Scientist: What surface does this nanobody cover on its target, the lasso peptide biosynthesis PqqD family chaperone from Amycolatopsis anabasis?

The target sequence is: MSPHLRPDIATTHTEHGTVLLDGRTGRYYQLNPTGTRILHALESGHTPAQIATQLADLHHLDPDRARRDVDAITTRLHTANLLEDP

The starting nanobody is: QVQLVESGGGLVQAGGSLRLSCAASESLSNFLFMGWFRQAPGPEREFVATIIISNGRAYYRNSVKGRFTISRDNAKNTVYLQMNNMKPEDTAVYYCAALAKYPPLDSDDYTYWGQGTQVTVSS

Modelled complex:
């Protein structure tokens, strides 16, 4: 199952990406445009493998590099406790 | 230079109410979030409440939900914290904070902070 942001995480688009506000702690987090795209795809139900394939195709990237980028964003979101439990 | 000025602190008995104000020197529309933090004796400020300026949605520390309400008045460039049913553990210096619309990319701190206002709840 694809992970989802917790319902009490607010998102705000900026010119530089996305700002996530944790409504329980008042902390905020910033994602760049690539991270924003990955987050959106995760919330739309795509798997990390599907997202990596899409990024590699769209940007002519090494598929392994694309997968590492997707995994890094997913790990950052998990480490920050921004994701809802499955 | 953005300045945030808190007011409305003071002494209140347990069960009482106070309203804090934070006046900004600029339009609130220049900020993504504004909020309140507090510091009792100890090393860290703790989150109390925040409001998203664009839509007015508010978030609260669990221990103040149902007792505190954050709100804004865009015409006065002011954010308020209404504190009801106050308890001795609410005693702290309360700080207003604001996050700029385009925060520095490597920062995880709020962009602007007020000087703080003392709130004391007696039993």
């Amino acid at each position: 199952m694809s992970p989802h942001l917790r319902p009490d995480i607010a998102t705000t688009h900026t010119e530089h990406g996305t700002v996530l506000l944790d409504g329980r702690t008042g902390r905020y987090y910033q994602l760049n445009p690539t991270g924003t795209r990955i987050l959106h795809a995760l919330e739309s139900g795509h798997t990390p493998a599907q997202i990596a394939t899409q990024l590699a195709d769209l940007h002519h990237l090494d598929p392994d590099r694309a997968r590492r980028d997707v995994d890094a964003i997913t790990t950052r979101l998990h480490t920050a406790n921004l994701l809802e439990d499955p | 230079q953005v300045q945030l000025v808190e007011s409305g602190g003071g002494l209140v008995q347990a069960g009482g109410s106070l309203r804090l104000s934070c006046a900004a020197s600029e339009s609130l529309s220049n900020f993504l979030f504004m909020g309140w933090f507090r510091q009792a004796p100890g090393p860290e400020r703790e989150f109390v409440a925040t409001i998203i300026i664009s839509n007015g949605r508010a978030y609260y520390r669990n221990s103040v939900k149902g007792r505190f309400t954050i709100s804004r008045d865009n015409a006065k460039n002011t954010v308020y914290l209404q504190m009801n049913n106050m308890k001795p553990e609410d005693t702290a210096v309360y700080y207003c904070a604001a996050l700029a619309k385009y925060p520095p990319l490597d920062s995880d701190d709020y962009t602007y902070w007020g000087q703080g206002t003392q709130v004391t709840v007696s039993s």

Colleague: It covers a patch of strands and adjoining loops. Both the structures and the binding changes here come from computation, not measurement. Numbering runs sequentially along each chain, without an antibody scheme.

In the nanobody's first binding loop, CDR1, Leu32 and Phe33 rest on target Val19. Phe33 also meets target Leu21, as do Thr50 and Tyr59 of CDR2. Framework Phe47 covers the target loop from Arg24 to Gly26, and CDR3 lies along target Tyr28 and Gln30.

Scientist: With that as the current lead, what comes of changing the binder's leucine 99 to tyrosine and proline 104 to methionine?

Colleague: The design ranks far lower. In CDR3, Leu99 packs against target Tyr28 and Pro104 makes a backbone hydrogen bond to target Gln30. The variant has no reliable placement, so crowding by the larger tyrosine is only a possibility.

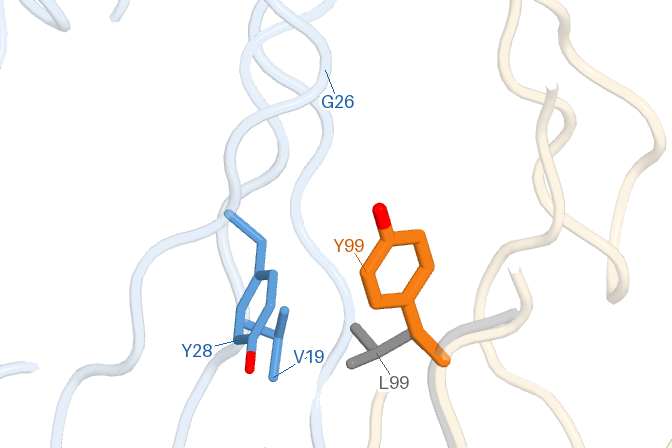
Leucine 99 to tyrosine is overlaid on the earlier pose, with the old side chain gray, the new one orange, and target Val19, Gly26 and Tyr28 blue. Here and below, any dashes link polar atoms that lie close in one sampled model; the description keeps to bonds found in a majority of the models.

Scientist: What about tyrosine 59 to lysine with proline 103 to leucine?

Colleague: Computed binding goes down sharply. The binder's Tyr59 spans target Asp8, Ala10, Leu21 and Gly23, while Pro103 in CDR3 leans on target Tyr28. Lysine may be a poor substitute for a broad ring, but the new contacts are too uncertain to read.

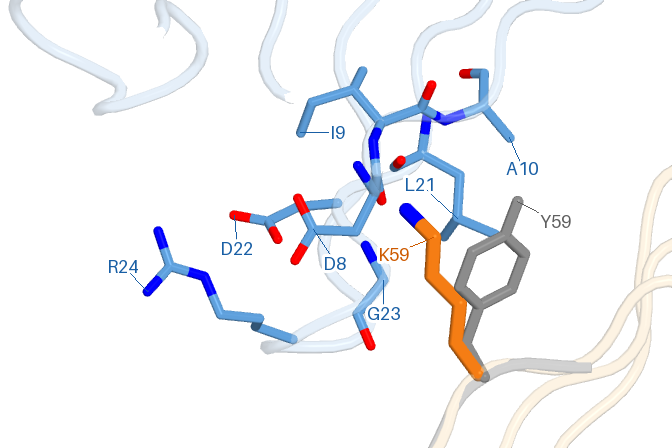
Tyrosine 59 to lysine is overlaid on the earlier pose near target Asp8, Ala10, Leu21 and Gly23.

Scientist: And leucine 32 to proline with aspartate 108 to proline?

Colleague: That is predicted to be harmful. Binder position 32 gives up its packing on target Val19 and only grazes Thr12, while position 108 in CDR3 still just brushes target Tyr28. Binder Phe33 and Ile52 gain target Thr12 and Ala10 respectively, but Tyr59 loses target Leu21. The lost hydrophobic packing may outweigh the gains.

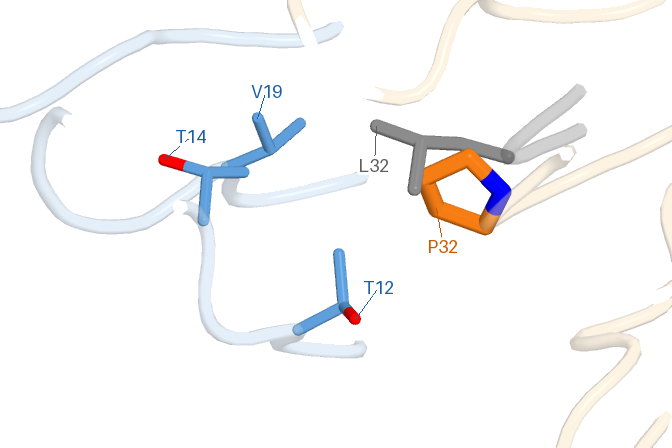
Leucine 32 to proline appears with target Thr12, Thr14 and Val19.

Scientist: How do leucine 105 to threonine and tyrosine 110 to alanine fare?

Colleague: Predicted affinity is much lower. In CDR3, Leu105 only skims target His16 and Gln30, whereas Tyr110 packs against target Tyr28 and hydrogen-bonds to the Gly26 backbone. Alanine has neither ring nor hydroxyl, a plausible cause, though no dependable pose confirms it.

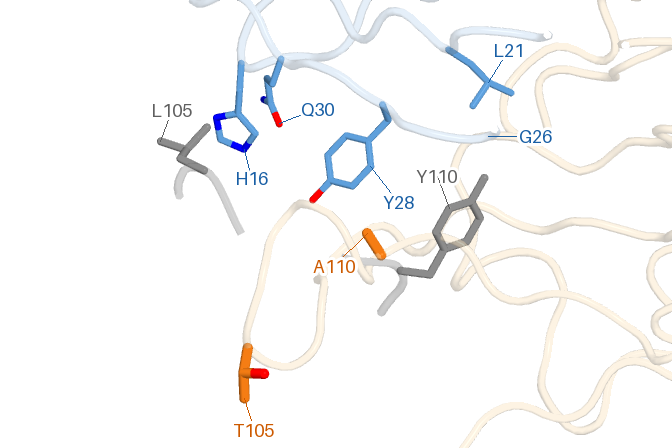
Tyrosine 110 to alanine and leucine 105 to threonine appear with target His16, Gly26, Tyr28 and Gln30.

Scientist: Suppose the edits are leucine 99 to valine and tyrosine 110 to histidine?

Colleague: They are computed to be strongly unfavorable. Both original side chains press on target Tyr28. The shorter replacements might not reach it as well, but their placement is unresolved.

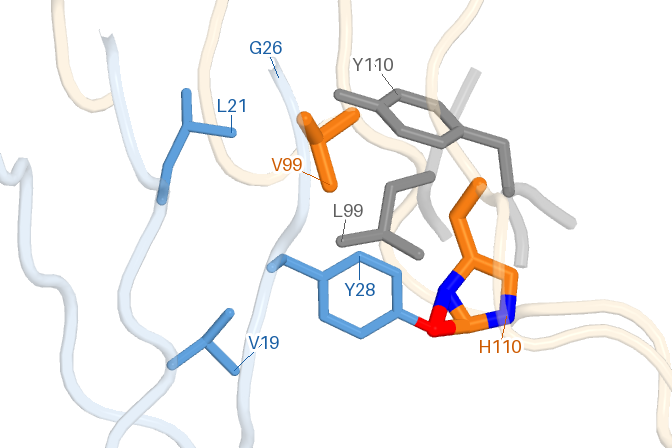
Tyrosine 110 to histidine and leucine 99 to valine are shown with target Val19, Leu21, Gly26 and Tyr28.

Scientist: What happens with isoleucine 52 to valine and aspartate 108 to asparagine?

Colleague: The design ranks lower. In CDR2, Val52 loses isoleucine's light touch on target Ala10 and Leu21. Asn108 goes beyond aspartate's faint contact, hydrogen-bonding to target Arg27 and pairing backbones with Tyr28, and binder Phe33 gains target Thr12. However, binder Tyr59 loses target Leu21, and Tyr110 loses its bond to target Gly26. The new bonds apparently do not repay those losses.

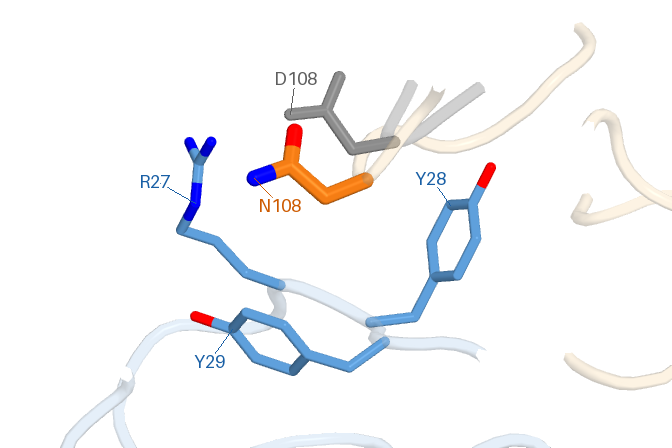
Aspartate 108 to asparagine is shown beside target Arg27, Tyr28 and Tyr29.

Scientist: And leucine 32 to proline paired with aspartate 108 to serine?

Colleague: Computed binding goes far down. Binder Leu32 rests on target Val19 and Asp108 grazes target Tyr28, but the variant cannot be placed with confidence. It differs from the earlier Pro32 design only at 108, so even that lightly contacting position seems to matter.

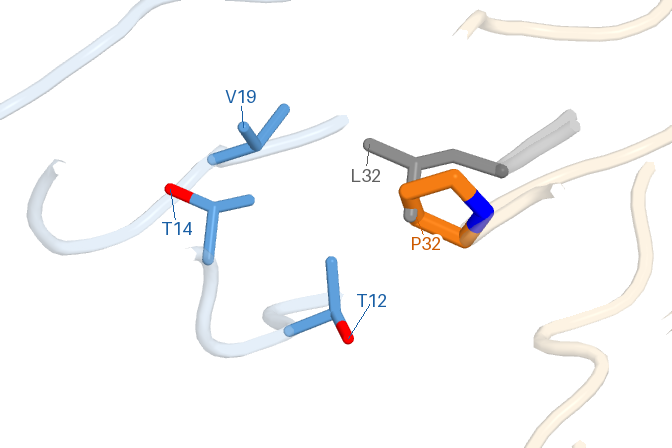
Leucine 32 to proline is drawn with target Thr12, Thr14 and Val19.

Scientist: What about leucine 105 to proline and aspartate 106 to glycine?

Colleague: Predicted affinity is higher, and this becomes the current lead. Pro105 keeps leucine's faint contact with target Gln30 but leaves His16. Gly106 brushes Gln30, where aspartate has no steady contact. Nearby, binder Pro103 now packs against target Gln30, and Ser107 adds a hydrogen bond to target Tyr28. Proline and glycine often suit turns, so together they may shape CDR3 to seat their neighbors better.

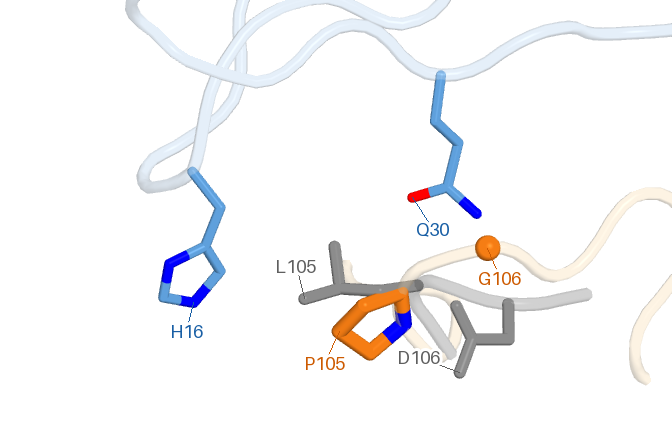
Leucine 105 to proline and aspartate 106 to glycine appear with target His16 and Gln30.

Scientist: From there, what do tyrosine 59 to lysine and glycine 106 to valine do?

Colleague: They are predicted to be very harmful, and no trustworthy pose emerges. The ring covering target Ala10 and Leu21 is gone again, and valine may resist the turn that glycine allows beside target Gln30.

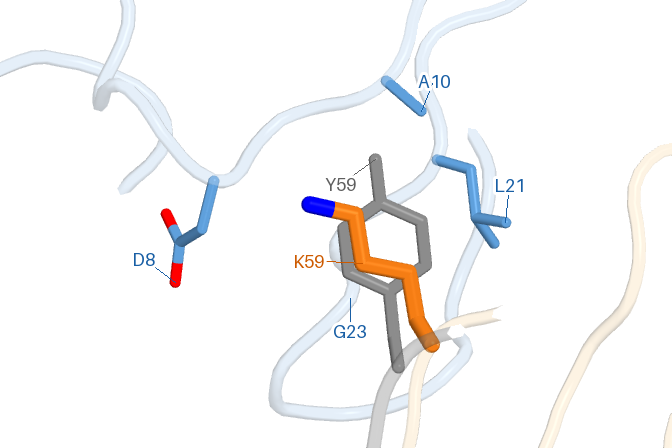
Tyrosine 59 to lysine is shown with target Asp8, Ala10, Leu21 and Gly23.

Scientist: How about phenylalanine 33 to leucine with aspartate 109 to asparagine?

Colleague: Computed binding goes down. Leu33 keeps target Leu21 but loses Val19, although binder Leu32 picks up target Thr14. In CDR3, Asn109 retains the backbone hydrogen bond to target Tyr28. The reduced reach at 33 is the more visible suspect.

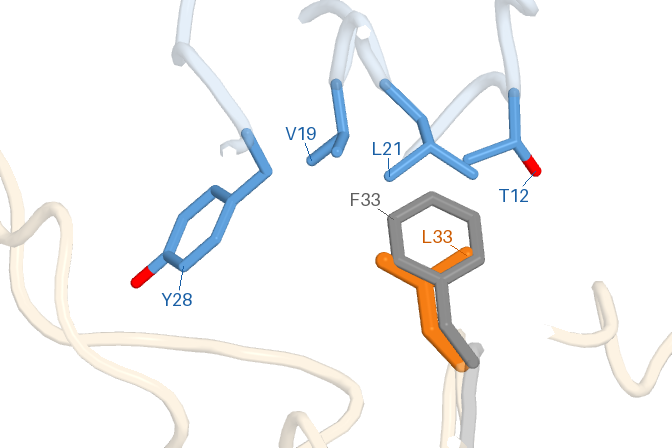
Phenylalanine 33 to leucine appears with target Thr12, Val19, Leu21 and Tyr28.

Scientist: And phenylalanine 33 to isoleucine with serine 107 to glycine?

Colleague: That is computed to be unfavorable. Ile33 likewise holds target Leu21 without Val19, and binder Thr50 slips off Leu21. Gly107 keeps the backbone bonds to target Tyr28 and Gln30 but lacks serine's extra bond to Tyr28. Both replacements at 33 suggest that a ring bridges this hydrophobic patch better.

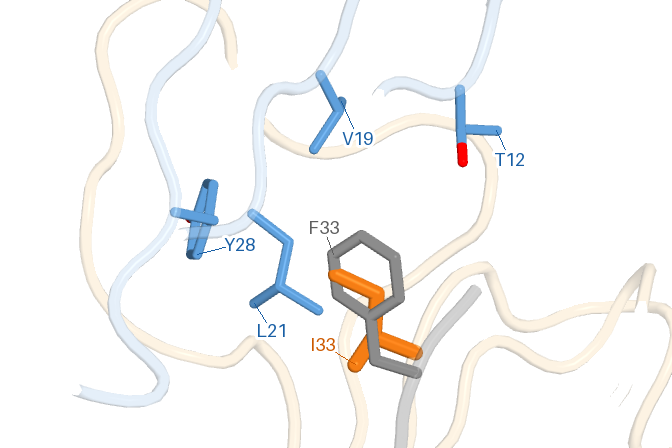
Phenylalanine 33 to isoleucine is drawn with target Thr12, Val19, Leu21 and Tyr28.

Scientist: What follows from tyrosine 102 to lysine and proline 105 to tyrosine?

Colleague: The design ranks much lower. These CDR3 positions lose their light contacts with target Glu15 and Gln30 respectively. Binder Pro103 also comes off Gln30, and Thr50 off target Leu21. Removing the proline may undo the loop's shape, though neither edit is isolated.

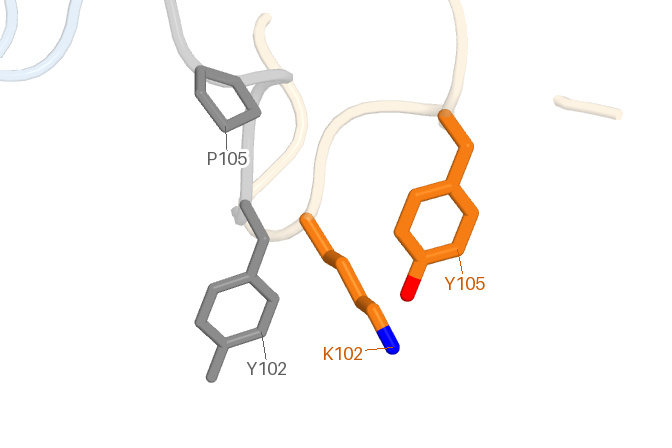
Tyrosine 102 to lysine and proline 105 to tyrosine are shown with the old binder overlaid on the new pose.

Scientist: What about threonine 50 to aspartate with aspartate 108 to glutamate?

Colleague: Predicted affinity is lower. Asp50 still lies against target Leu21, putting a charge on a nonpolar side chain, which is probably costly. Glu108 still grazes target Tyr28 but no longer Arg27. Binder Phe33 gains packing on Tyr28, evidently too little to compensate.

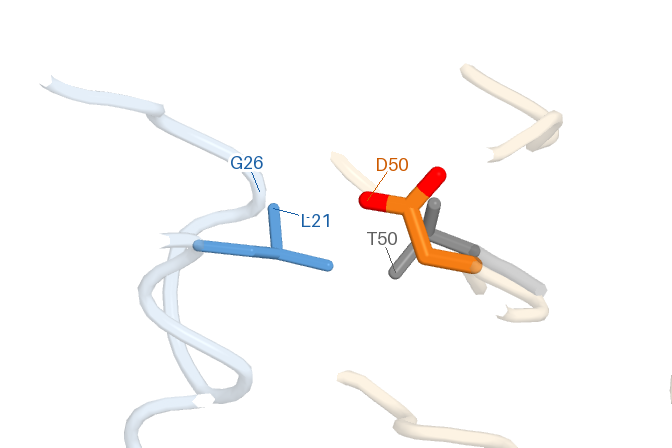
Threonine 50 to aspartate appears beside target Leu21 and Gly26.

Scientist: And leucine 32 to aspartate with leucine 99 to asparagine?

Colleague: The pair is predicted to be severely harmful. The leucines cover target Val19 and Tyr28 respectively. No credible arrangement emerges for the variant, but polar replacements presumably suit those hydrophobic surfaces poorly.

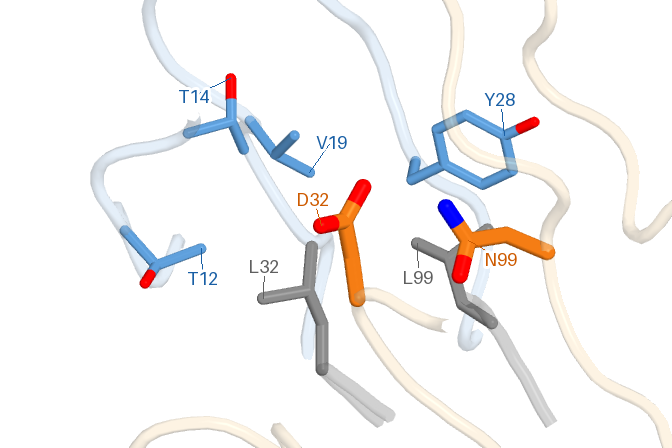
Leucine 32 to aspartate and leucine 99 to asparagine are shown with target Thr12, Thr14, Val19 and Tyr28.

Scientist: How do tyrosine 102 to arginine and proline 104 to leucine compare?

Colleague: Computed binding goes down steeply. Binder Tyr102 skims target Glu15, and Pro104 bonds through its backbone to target Gln30. Arginine might be expected to attract Glu15, yet the complex is too uncertain to show any pairing. Losing proline's stiffness could unsettle the loop.

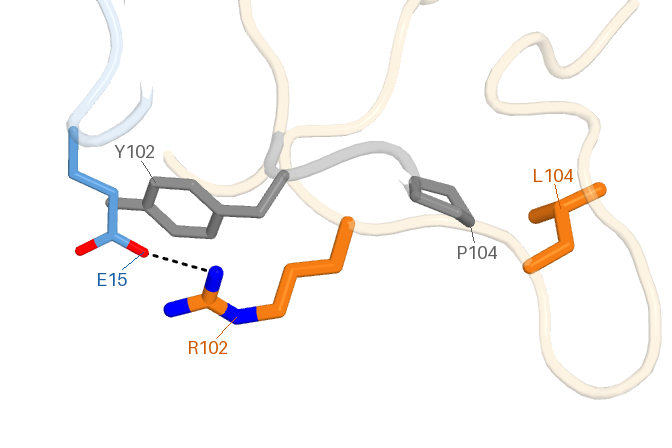
Tyrosine 102 to arginine and proline 104 to leucine appear with target Glu15.

Scientist: What of proline 104 to valine with tyrosine 110 to histidine?

Colleague: It ranks far below the current lead. The original residues hydrogen-bond to target Gln30 and Gly26 respectively, and the tyrosine also lies against target Tyr28. Two CDR3 anchors may weaken together, though the new contacts cannot be assigned.

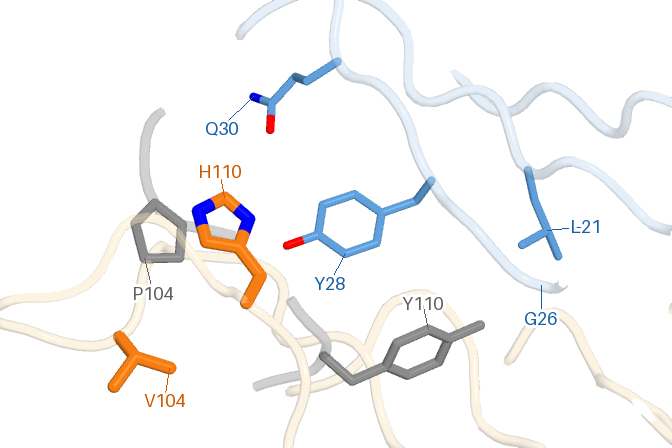
Tyrosine 110 to histidine and proline 104 to valine are drawn with target Leu21, Gly26, Tyr28 and Gln30.

Scientist: And tyrosine 102 to aspartate with aspartate 109 to glutamate?

Colleague: This is computed to be favorable and becomes the current lead. Where tyrosine only brushes target Glu15, Asp102 hydrogen-bonds to its backbone. Glu109 preserves the backbone bond to target Tyr28. Asp102 also sits near Glu15's like charge; the new bond may outweigh that repulsion, but Glu109 could contribute too.

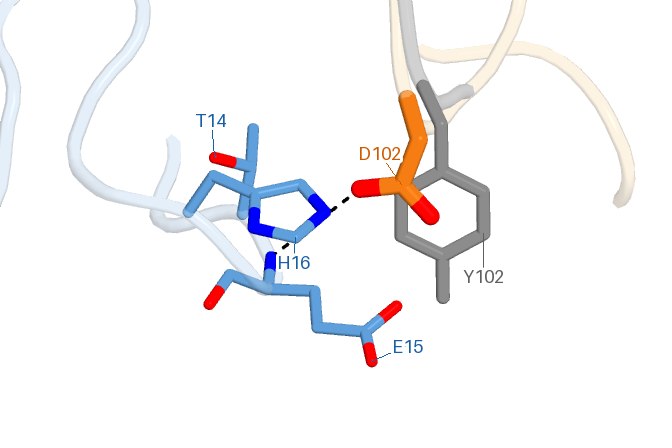
Tyrosine 102 to aspartate is shown with target Thr14, Glu15 and His16.

Scientist: What about leucine 32 to phenylalanine with aspartate 108 to tyrosine?

Colleague: Predicted affinity is lower. Phe32 keeps leucine's packing on target Thr12 and Val19 and adds Thr14. Tyr108 still grazes target Tyr28 but loses a faint contact with Arg27. These contacts do not clearly explain the decline.

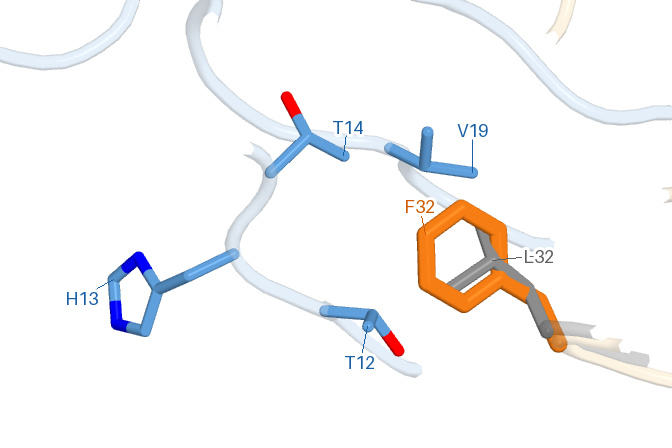
Leucine 32 to phenylalanine appears with target Thr12, His13, Thr14 and Val19.

Scientist: Which design comes out best overall?

Colleague: The one carrying leucine 105 to proline, aspartate 106 to glycine, tyrosine 102 to aspartate and aspartate 109 to glutamate, all in CDR3. It ranks far higher than the start, and its interface is predicted with moderate confidence.

Its sequence is: QVQLVESGGGLVQAGGSLRLSCAASESLSNFLFMGWFRQAPGPEREFVATIIISNGRAYYRNSVKGRFTISRDNAKNTVYLQMNNMKPEDTAVYYCAALAKDPPPGSDEYTYWGQGTQVTVSS

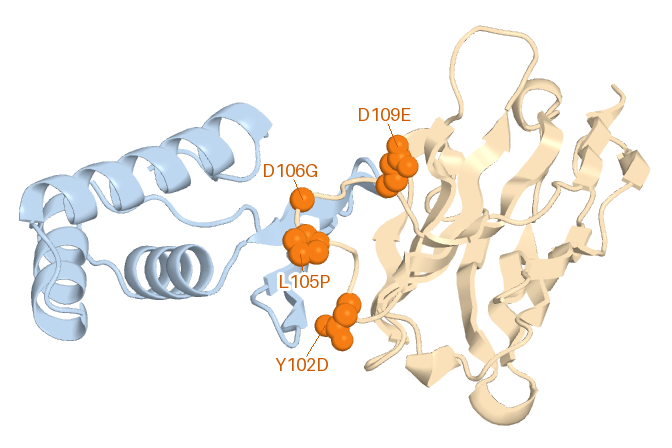
The whole final complex shows the target in pale blue and the binder in pale orange, with side chains that differ from the start as orange spheres.

Scientist: So what does this target want from a binder?

Colleague: The edits come in pairs, so single-position preferences are inferences. The predictions favor hydrophobic cover for target Val19, Leu21 and Tyr28: binder leucines at 32 and 99, aromatic rings at 33, 59 and 110, and uncharged Thr50. Binder Phe47 covers the neighboring loop but is never varied.

They also favor a CDR3 that hydrogen-bonds to target Tyr28 and Gln30, with Pro104, the Pro105 and Gly106 pair, and the Ser107 hydroxyl. Binder Asp102, accompanied by Glu109, reaches the target backbone at Glu15, as Tyr110 does at Gly26.

The predictions argue against charges on the hydrophobic patch, smaller substitutes for the rings at 33, 59 and 110, and replacing the loop's prolines. Every design that changes binder Asp108 also ranks lower, and new contacts tend not to help when established ones are lost.